An aspartate in a loop of acidic residues and glycines stands out on the target, a DUF4232 domain-containing protein from an unclassified Streptomyces. The site also takes in an aromatic patch and a stretch of glutamates and prolines.

Target sequence: MDCTEDLLTVVVKKVSSPVNHLLIEAVNKGSRTCVLYEFPYMRFTADREEPVEPVEDSSPNAVVTLVPGATAYAGVTTASTDGSGAASGHRATTFGLVMLTEEDGGDQTEAQIPLPGGSLYVEDDSARVTYWQVSRGDALMW

Starting nanobody (VHH): QVQLQESGGGLVQPGGSLRLSCAASGTTSGLSLAGWYRQAPGKERELVASIISEDTTRYAESVEGRFTISRDNVKNTLYLQMNSLKPEDTAMYYCRDILTQSWGQGTQVTVSS

Backbone model:
């Protein structure tokens, strides 16, 4: 079965290294193994902005599955380090999340996930998200 | 509330082309996660193509290489360019905005000699 938002507990953490990174942790709170498709569909600005683009090179070679109680990870770069994305910069308090499935998002409603610290500076044009990973290290190497 | 209107369907000979349009109204950022679906008589509705992001699109295996999905953010319109059409492509085609869970009323595509 596909991992949908209602089957997951999603927590987002700041990390000290790399800079301008968040770590998304998704824990299967259900009683059945589910399949993770590709990457989290996410956006910091719901109405006017494109979603955060995936890091295509982070795609794993194997299907990612999540047994009950297990955690999957995605790394998020939130802003550039050279100022190139500053025009798209703003402070966000949440991001919208849809778990991709075989039918793209199925019947899911876009969930609003709190950002750590209440708000965070993000650049919509510079932000990137990895594919789902089975380890924290793999999620944060991009 | 987003409203979706498909157009561009019709009758075409095998090997022909059609371009479907889906105009979205009632939102300024509609069709951010959106796609084309089709339903042939007696079959379940199936995903044909979707746009997940500016750089990421998906296609059903049966249409890959023949169909191209695109979006015009200024016109708030989703397109499906269908080339090398086959009788098996005959169906009612639907536009869907996944984030608002909205469907259009559909446009008929018929491919026959």
């Amino acid at each position: 079965m596909d991992c949908t938002e209602d089957l997951l507990t999603v927590v987002v953490k700041k990390v000290s290294s790399p800079v301008n990174h968040l770590l998304i942790e998704a824990v299967n709170k259900g009683s059945r193994t589910c399949v993770l498709y590709e990457f989290p569909y996410m956006r910091f600005t719901a109405d006017r902005e494109e979603p955060v683009e995936p890091v295509e090179d982070s795609s794993p070679n194997a299907v990612v599955t999540l047994v009950p109680g297990a955690t999957a990870y995605a790394g998020v770069t939130t802003a550039s380090t050279d100022g190139s994305g500053a025009a798209s910069g703003h402070r966000a308090t949440t991001f919208g999340l849809v778990m991709l499935t075989e039918e793209d998002g199925g019947d899911q409603t876009e969930a609003q996930i709190p950002l750590p610290g209440g708000s965070l500076y993000v650049e919509d044009d510079s932000a990137r998200v990895t594919y789902w990973q089975v380890s924290r290290g793999d999620a944060l190497m991009w | 509330q987003v409203q979706l209107q498909e157009s561009g369907g019709g009758l075409v000979q095998p090997g022909g082309s059609l371009r479907l349009s889906c105009a979205a109204s009632g939102t300024t950022s509609g069709l951010s996660l959106a796609g084309w679906y089709r339903q042939a008589p007696g079959k379940e509705r199936e995903l044909v193509a979707s746009i997940i992001s500016e750089d990421t699109t998906r296609y059903a295996e049966s249409v890959e290489g023949r169909f191209t999905i695109s979006r015009d953010n200024v016109k708030n319109t989703l397109y499906l360019q269908m080339n090398s059409l086959k009788p098996e492509d005959t169906a009612m085609y639907y536009c869907r905005d996944i984030l608002t869970q909205s469907w259009g009323q559909g446009t008929q595509v018929t491919v026959s000699s």

All structures and outcomes here are computed rather than measured, so real binding may differ. Residues are numbered sequentially along each chain, without an antibody numbering scheme. Each mutant is compared with the parent, the best design up to that point.

## Mutant 1: I52N

I52N, in CDR2, ranks far lower than the parent. The binder's Ile52 rests against target Phe39, Tyr41 and Leu100, whereas the mutant cannot be placed reliably on the target. A polar amide is probably a poor partner for this hydrophobic patch.

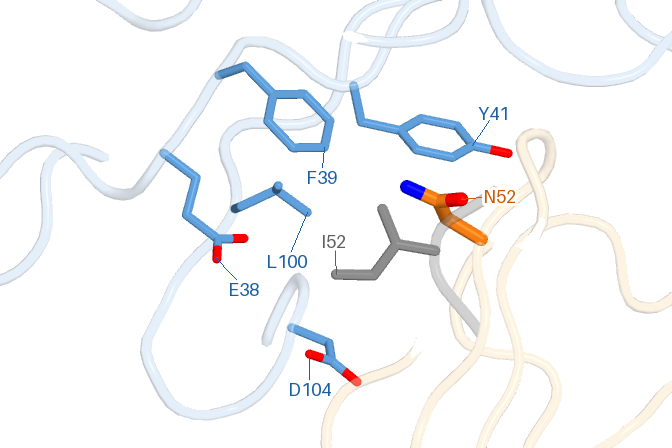
I52N laid onto the parent's pose, with the old side chain in gray, the new one in orange, and target Glu38, Phe39, Tyr41, Leu100 and Asp104 in blue. Here and below, any dashes link polar atoms that lie close in one sampled model; a bond that most other predictions lack is treated as absent in the text.

## Mutant 2: R58T

R58T, in CDR2, is a large predicted loss. Arg58 forms salt bridges with target Glu38 and Asp104 and hydrogen bonds to the Thr101 backbone. With threonine, no dependable binding arrangement emerges, presumably because it has neither the charge nor the reach to link these acids.

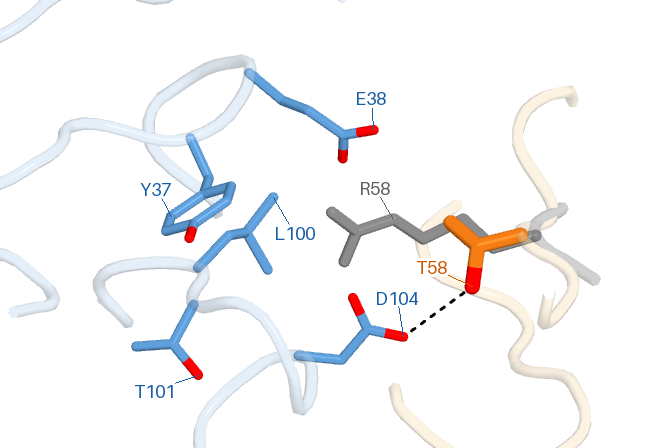
R58T with target Glu38, Thr101 and Asp104.

## Mutant 3: D55R

D55R, in CDR2, comes out ahead in the prediction and becomes the parent. Asp55 lies against target Glu53, acid beside acid. Arginine keeps that packing and adds a backbone hydrogen bond to Glu53, although it nears the target's positive Arg128. Relief of the repulsion between the acids is a likely reason.

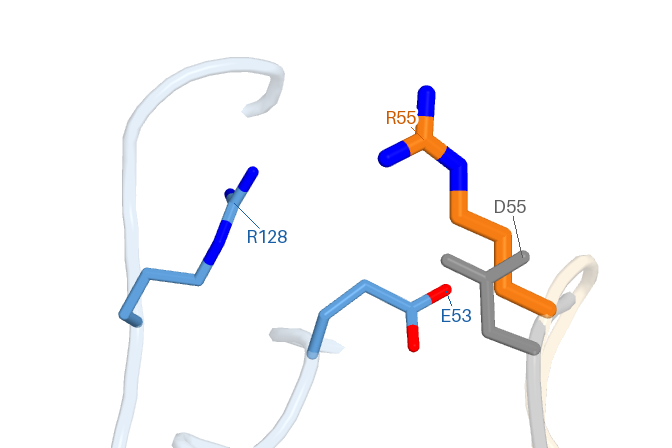
D55R with target Glu53 and Arg128.

## Mutant 4: G30N/S53G/R55D

G30N/S53G/R55D is predicted to destabilize the complex. Asn30 in CDR1 gains a hydrogen bond to target Glu50, but in CDR2, Gly53 gives up the serine's bond to target Glu53 and Asp55 holds no lasting contact. The binder's Thr56 also loses its bond to Glu53. A looser hold on that glutamate may be the cost, though no single substitution can be blamed.

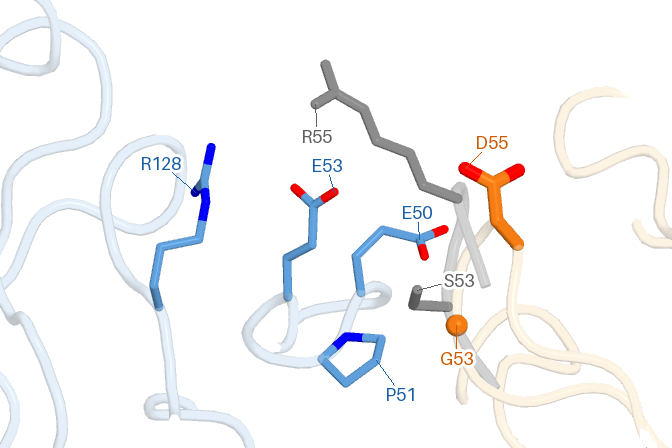
S53G and R55D with target Glu50, Pro51, Glu53 and Arg128.

## Mutant 5: T56V

T56V, in CDR2, is predicted to be beneficial and is carried forward. Thr56 touches target Phe39 and hydrogen bonds to Glu53. Valine, similar in shape but lacking the hydroxyl, sits against both Phe39 and Pro54. Nonpolar contact with these rings seems worth more than the hydrogen bond.

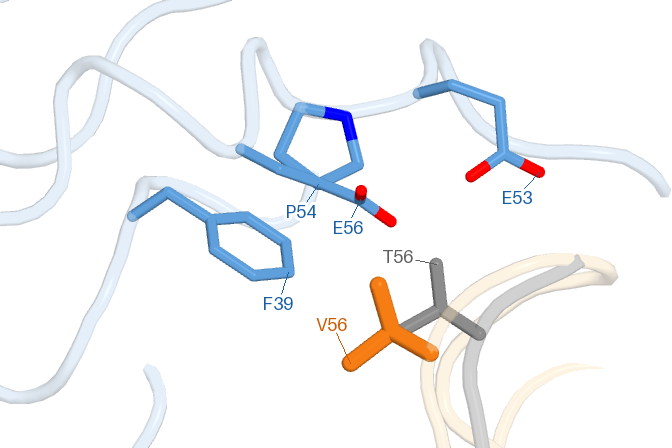
T56V with target Phe39, Glu53 and Pro54.

## Mutant 6: R58N/R96H/Q101H

R58N/R96H/Q101H falls far behind in the prediction. Asn58 only grazes target Glu38, without the arginine's salt bridges. In CDR3, His96 loses the links to target Gly106 and Asp107, while His101 keeps the glutamine's contacts. The binder also shifts on the target. Removing positive charges from such an acidic interface is the probable cause, but the individual effects cannot be separated.

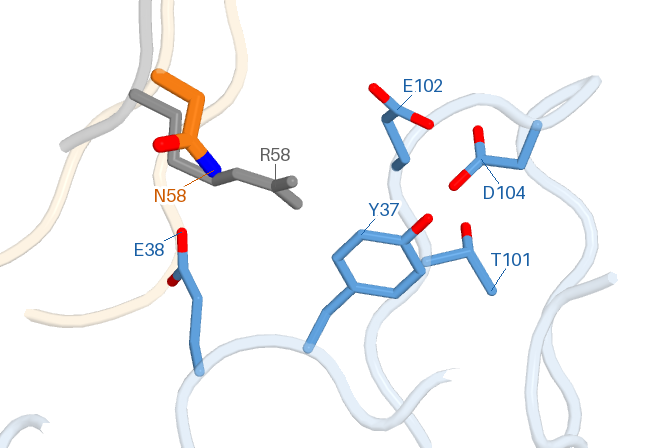
R58N with target Glu38, Thr101 and Asp104.

## Mutant 7: S53D/V56L/I98F

S53D/V56L/I98F is predicted to be strongly deleterious. Asp53 loses the hydrogen bond to target Glu53 and brings negative charge to an acidic stretch. Leu56 trades target Pro54 for Glu38, and Phe98 in CDR3 extends its packing to target Gly106. The binder's framework Tyr37 also loses its bond to the Glu103 backbone. Any of the substitutions could contribute.

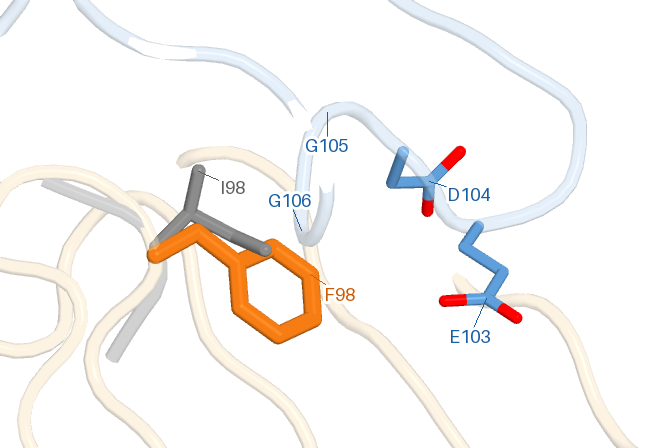
I98F with target Asp104, Gly105 and Gly106.

## Mutant 8: I98V

I98V, in CDR3, ranks higher and joins the parent. Isoleucine lies against target Asp104 and Gly105. Valine keeps only Gly105, and the binder's Leu33 now meets Asp104. The target loop may settle more comfortably, but these small changes do not clearly explain the gain.

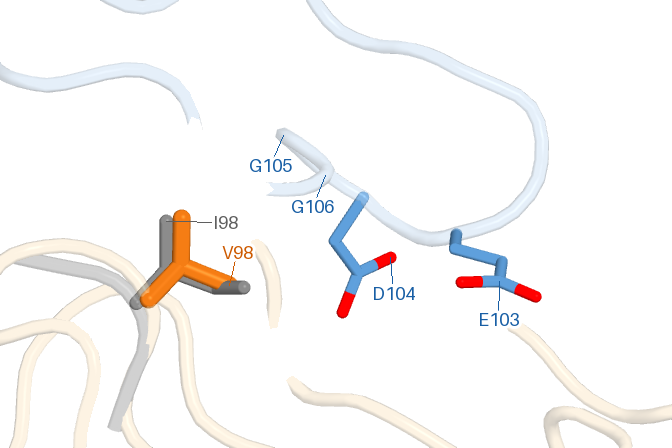
I98V with target Glu103, Asp104, Gly105 and Gly106.

## Mutant 9: S50H

S50H, in CDR2, is a predicted loss. The serine hydrogen bonds to target Asp104, whereas histidine merely leans on it. The binder's Arg58 also loses its salt bridge to Asp104 and its bond to the Thr101 backbone, suggesting that the bulky ring disrupts the polar network around the aspartate.

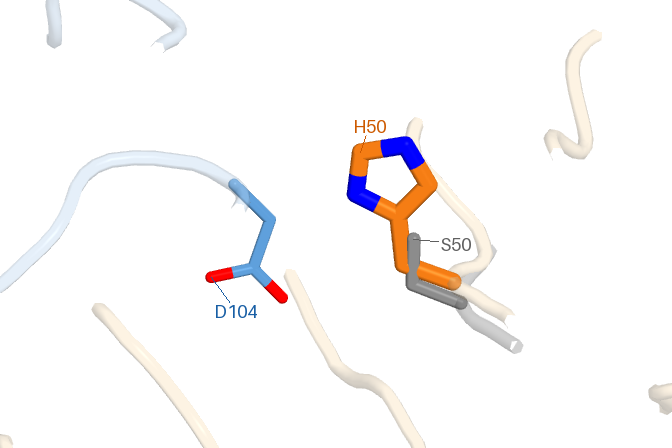
S50H with target Asp104.

## Mutant 10: S29H

S29H, in CDR1, is predicted to be neutral, and the parent stays. Ser29 hardly reaches target Glu49, and histidine rests on Asp47 instead. This contact at the rim of the site appears to add little.

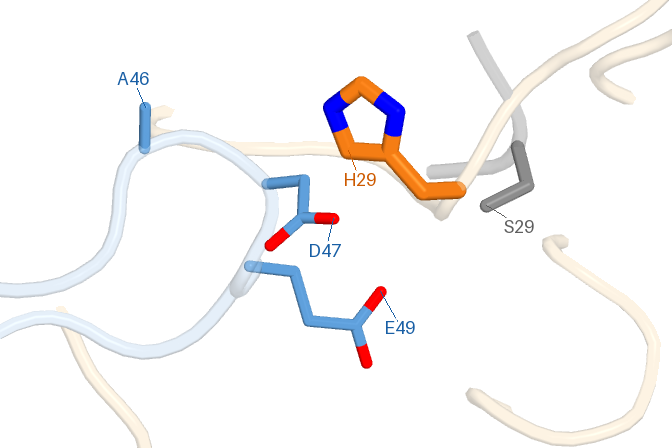
S29H with target Ala46, Asp47 and Glu49.

## Mutant 11: R55I

R55I ranks level with the parent and is not kept. Isoleucine retains the packing against target Glu53, adds Pro54 and Glu56, and removes the positive charge near Arg128. Since an uncharged residue does as well, the earlier gain from D55R probably owes more to losing the acid than to adding a base.

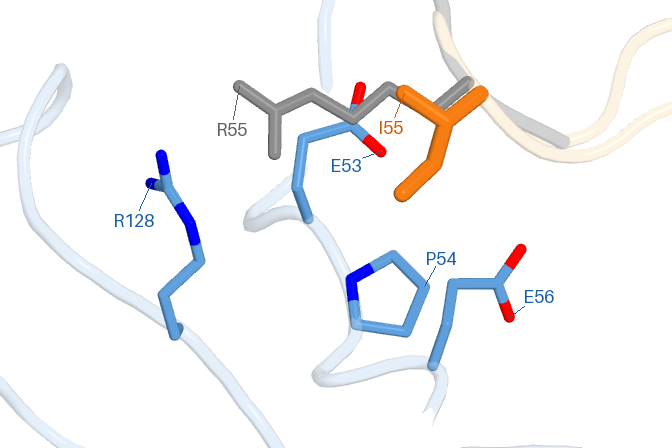
R55I with target Glu53, Pro54, Glu56 and Arg128.

## Mutant 12: S53N

S53N is predicted to destabilize the complex greatly. Ser53 fits against target Pro51 and hydrogen bonds to Glu53, while asparagine abandons both for Glu50. The binder's Glu54 loses its backbone bond to Glu53 too, and new salt bridges from Arg55 to target Glu38 and Glu56 do not compensate. The small hydroxyl side chain seems to keep CDR2 aligned with this stretch.

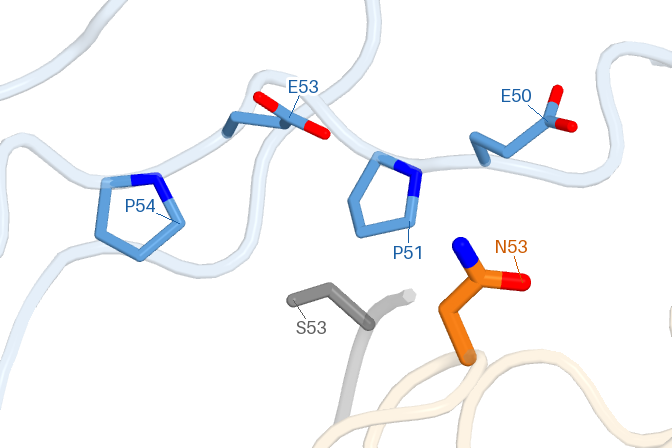
S53N with target Glu50, Pro51 and Glu53.

## Mutant 13: G30N/S32N/Q101N

G30N/S32N/Q101N comes out behind in the prediction. Both CDR1 asparagines lie against target Glu49, and Asn32 preserves the serine's bond to its backbone. In CDR3, Asn101 loses the glutamine's packing against target Asp107 and its bond to the Gln108 backbone. That shorter reach is a plausible cause, though it is not tested alone.

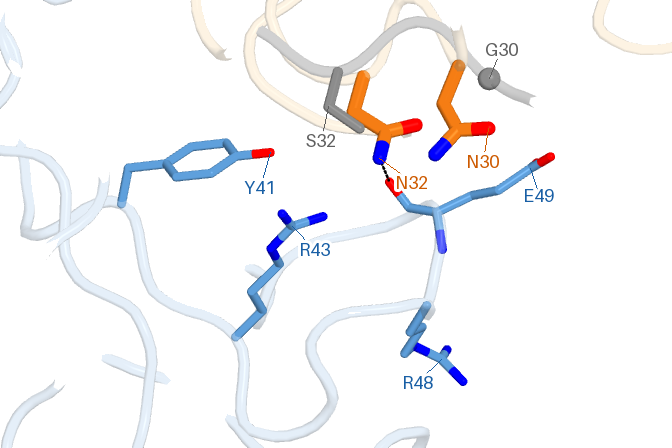
S32N and G30N with target Tyr41, Arg43, Arg48 and Glu49.

## Mutant 14: S29K/G30Y/R55H

S29K/G30Y/R55H brings no clear predicted change, so the parent is retained. Where serine and glycine only skim target Glu49, Lys29 bonds to the Ala46 backbone and touches Asp47 and Glu49, and Tyr30 lies along Glu49 and bonds to Glu50. His55 stays against target Glu53. The added rim contacts either matter little or are offset, perhaps by the binder's Leu33 leaving target Leu100.

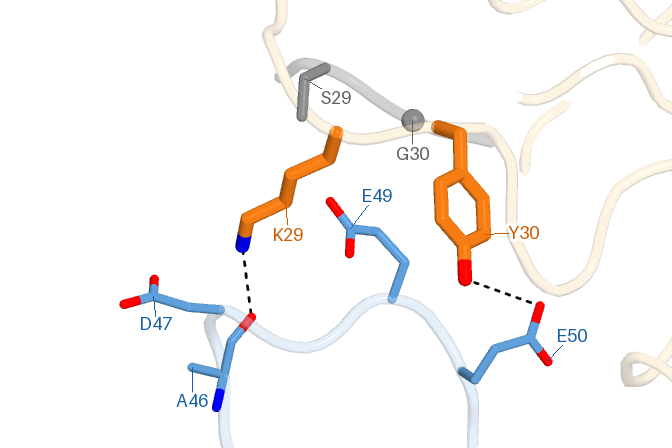
S29K and G30Y with target Ala46, Asp47, Glu49 and Glu50.

## Mutant 15: V56E

V56E ranks lower than the parent. The glutamate still reaches target Phe39 and Pro54, but it also comes up against the target's own Glu56. Charge repulsion, together with a carboxylate in a nonpolar spot, would account for the loss.

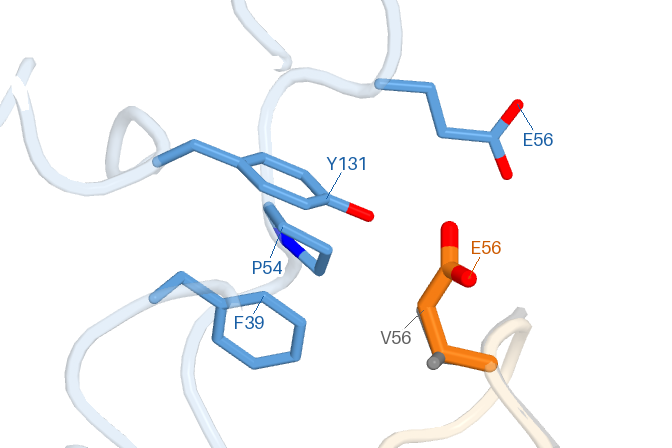
V56E with target Phe39, Pro54, Glu56 and Tyr131.

## Mutant 16: V98H

V98H comes out about even in the prediction, and valine stays. Histidine keeps the contact with target Gly105, extends to Gly106 and bonds to the backbones of Gly106 and Gln108, while the binder's Leu33 parts from Leu100. As this larger residue is tolerated, size alone cannot explain valine's advantage over isoleucine.

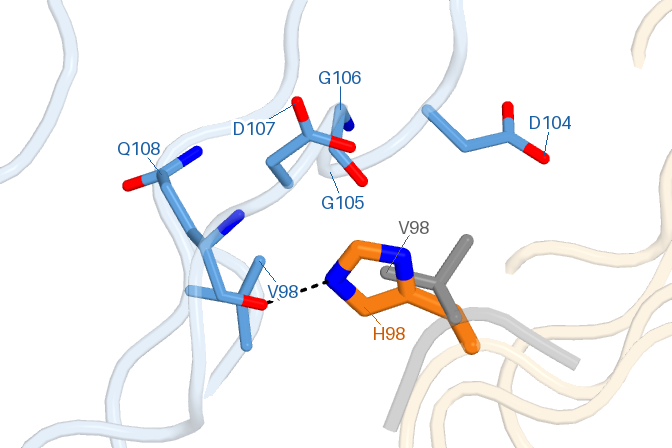
V98H with target Gly105, Gly106 and Gln108.

## Mutant 17: T28I/S32T/E54R

T28I/S32T/E54R is predicted to stabilize the complex and is adopted. In CDR2, Glu54 places a negative charge near target Glu53, whereas arginine keeps the backbone bond to that residue and forms a salt bridge with Glu50. In CDR1, Thr32 exchanges a bond to the target's Glu49 backbone for one to Tyr41 and packs against Glu49 and Glu50. Position 28 has no persistent contact before or after. The charge reversal is an appealing explanation, but its share of the gain is not isolated.

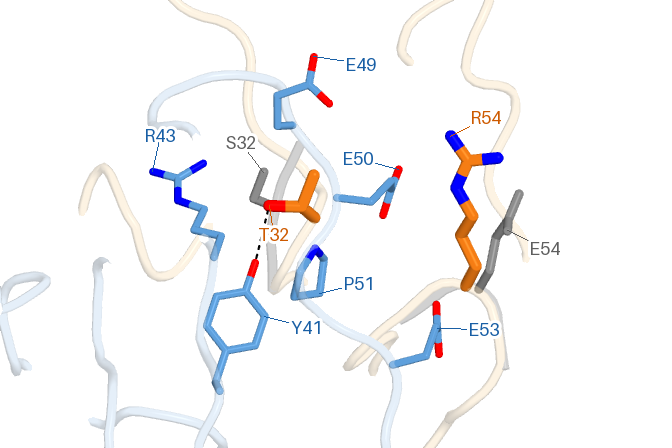
S32T and E54R with target Tyr41, Glu49, Glu50 and Glu53.

## The final design

The best design overall is mutant 17, which carries T28I/S32T/E54R/D55R/T56V/I98V relative to the starting nanobody. It ranks far higher than the start, and its interface is predicted with confidence.

Final sequence: QVQLQESGGGLVQPGGSLRLSCAASGTISGLTLAGWYRQAPGKERELVASIISRRVTRYAESVEGRFTISRDNVKNTLYLQMNSLKPEDTAMYYCRDVLTQSWGQGTQVTVSS

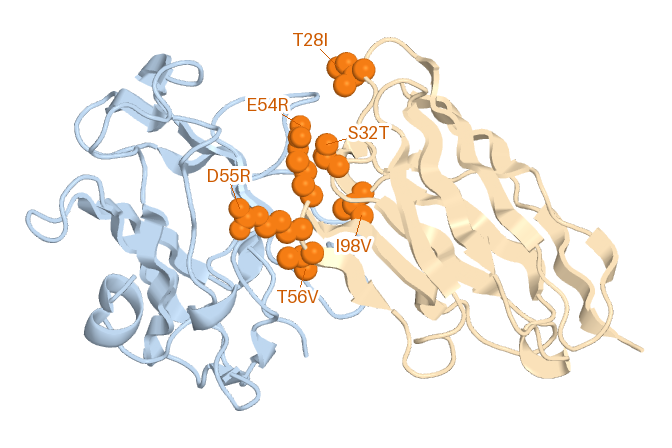
The whole final complex, with the target in pale blue, the binder in pale orange and the side chains that differ from the start as orange spheres.

## What the target wants from a binder

The predictions favor an interface led by CDR2, nonpolar over the aromatic patch and rich in hydrogen bond donors and positive charge around it. Binder Ile52 and Val56 cover target Phe39 and its neighbors, with Leu33 and Leu99 against Tyr41. Binder position 58 is best served by a long, positive arginine spanning target Glu38 and Asp104. Small serines are preferred at 50 and 53, bonding to target Asp104 and Glu53 respectively.

Evidence from combined substitutions is less direct, but supports keeping binder Arg96 and Gln101 along the glycine-containing loop, and Thr32 and Arg54 near target Glu50. Binder position 55 accepts arginine or isoleucine, and 98 accepts valine or histidine. Extra contacts from positions 29 and 30 bring no evident predicted benefit.

On the binder, the predictions argue against acids at 55 and 56, a polar residue such as asparagine at 52, larger replacements for Ser50 or Ser53, and the loss of Arg58.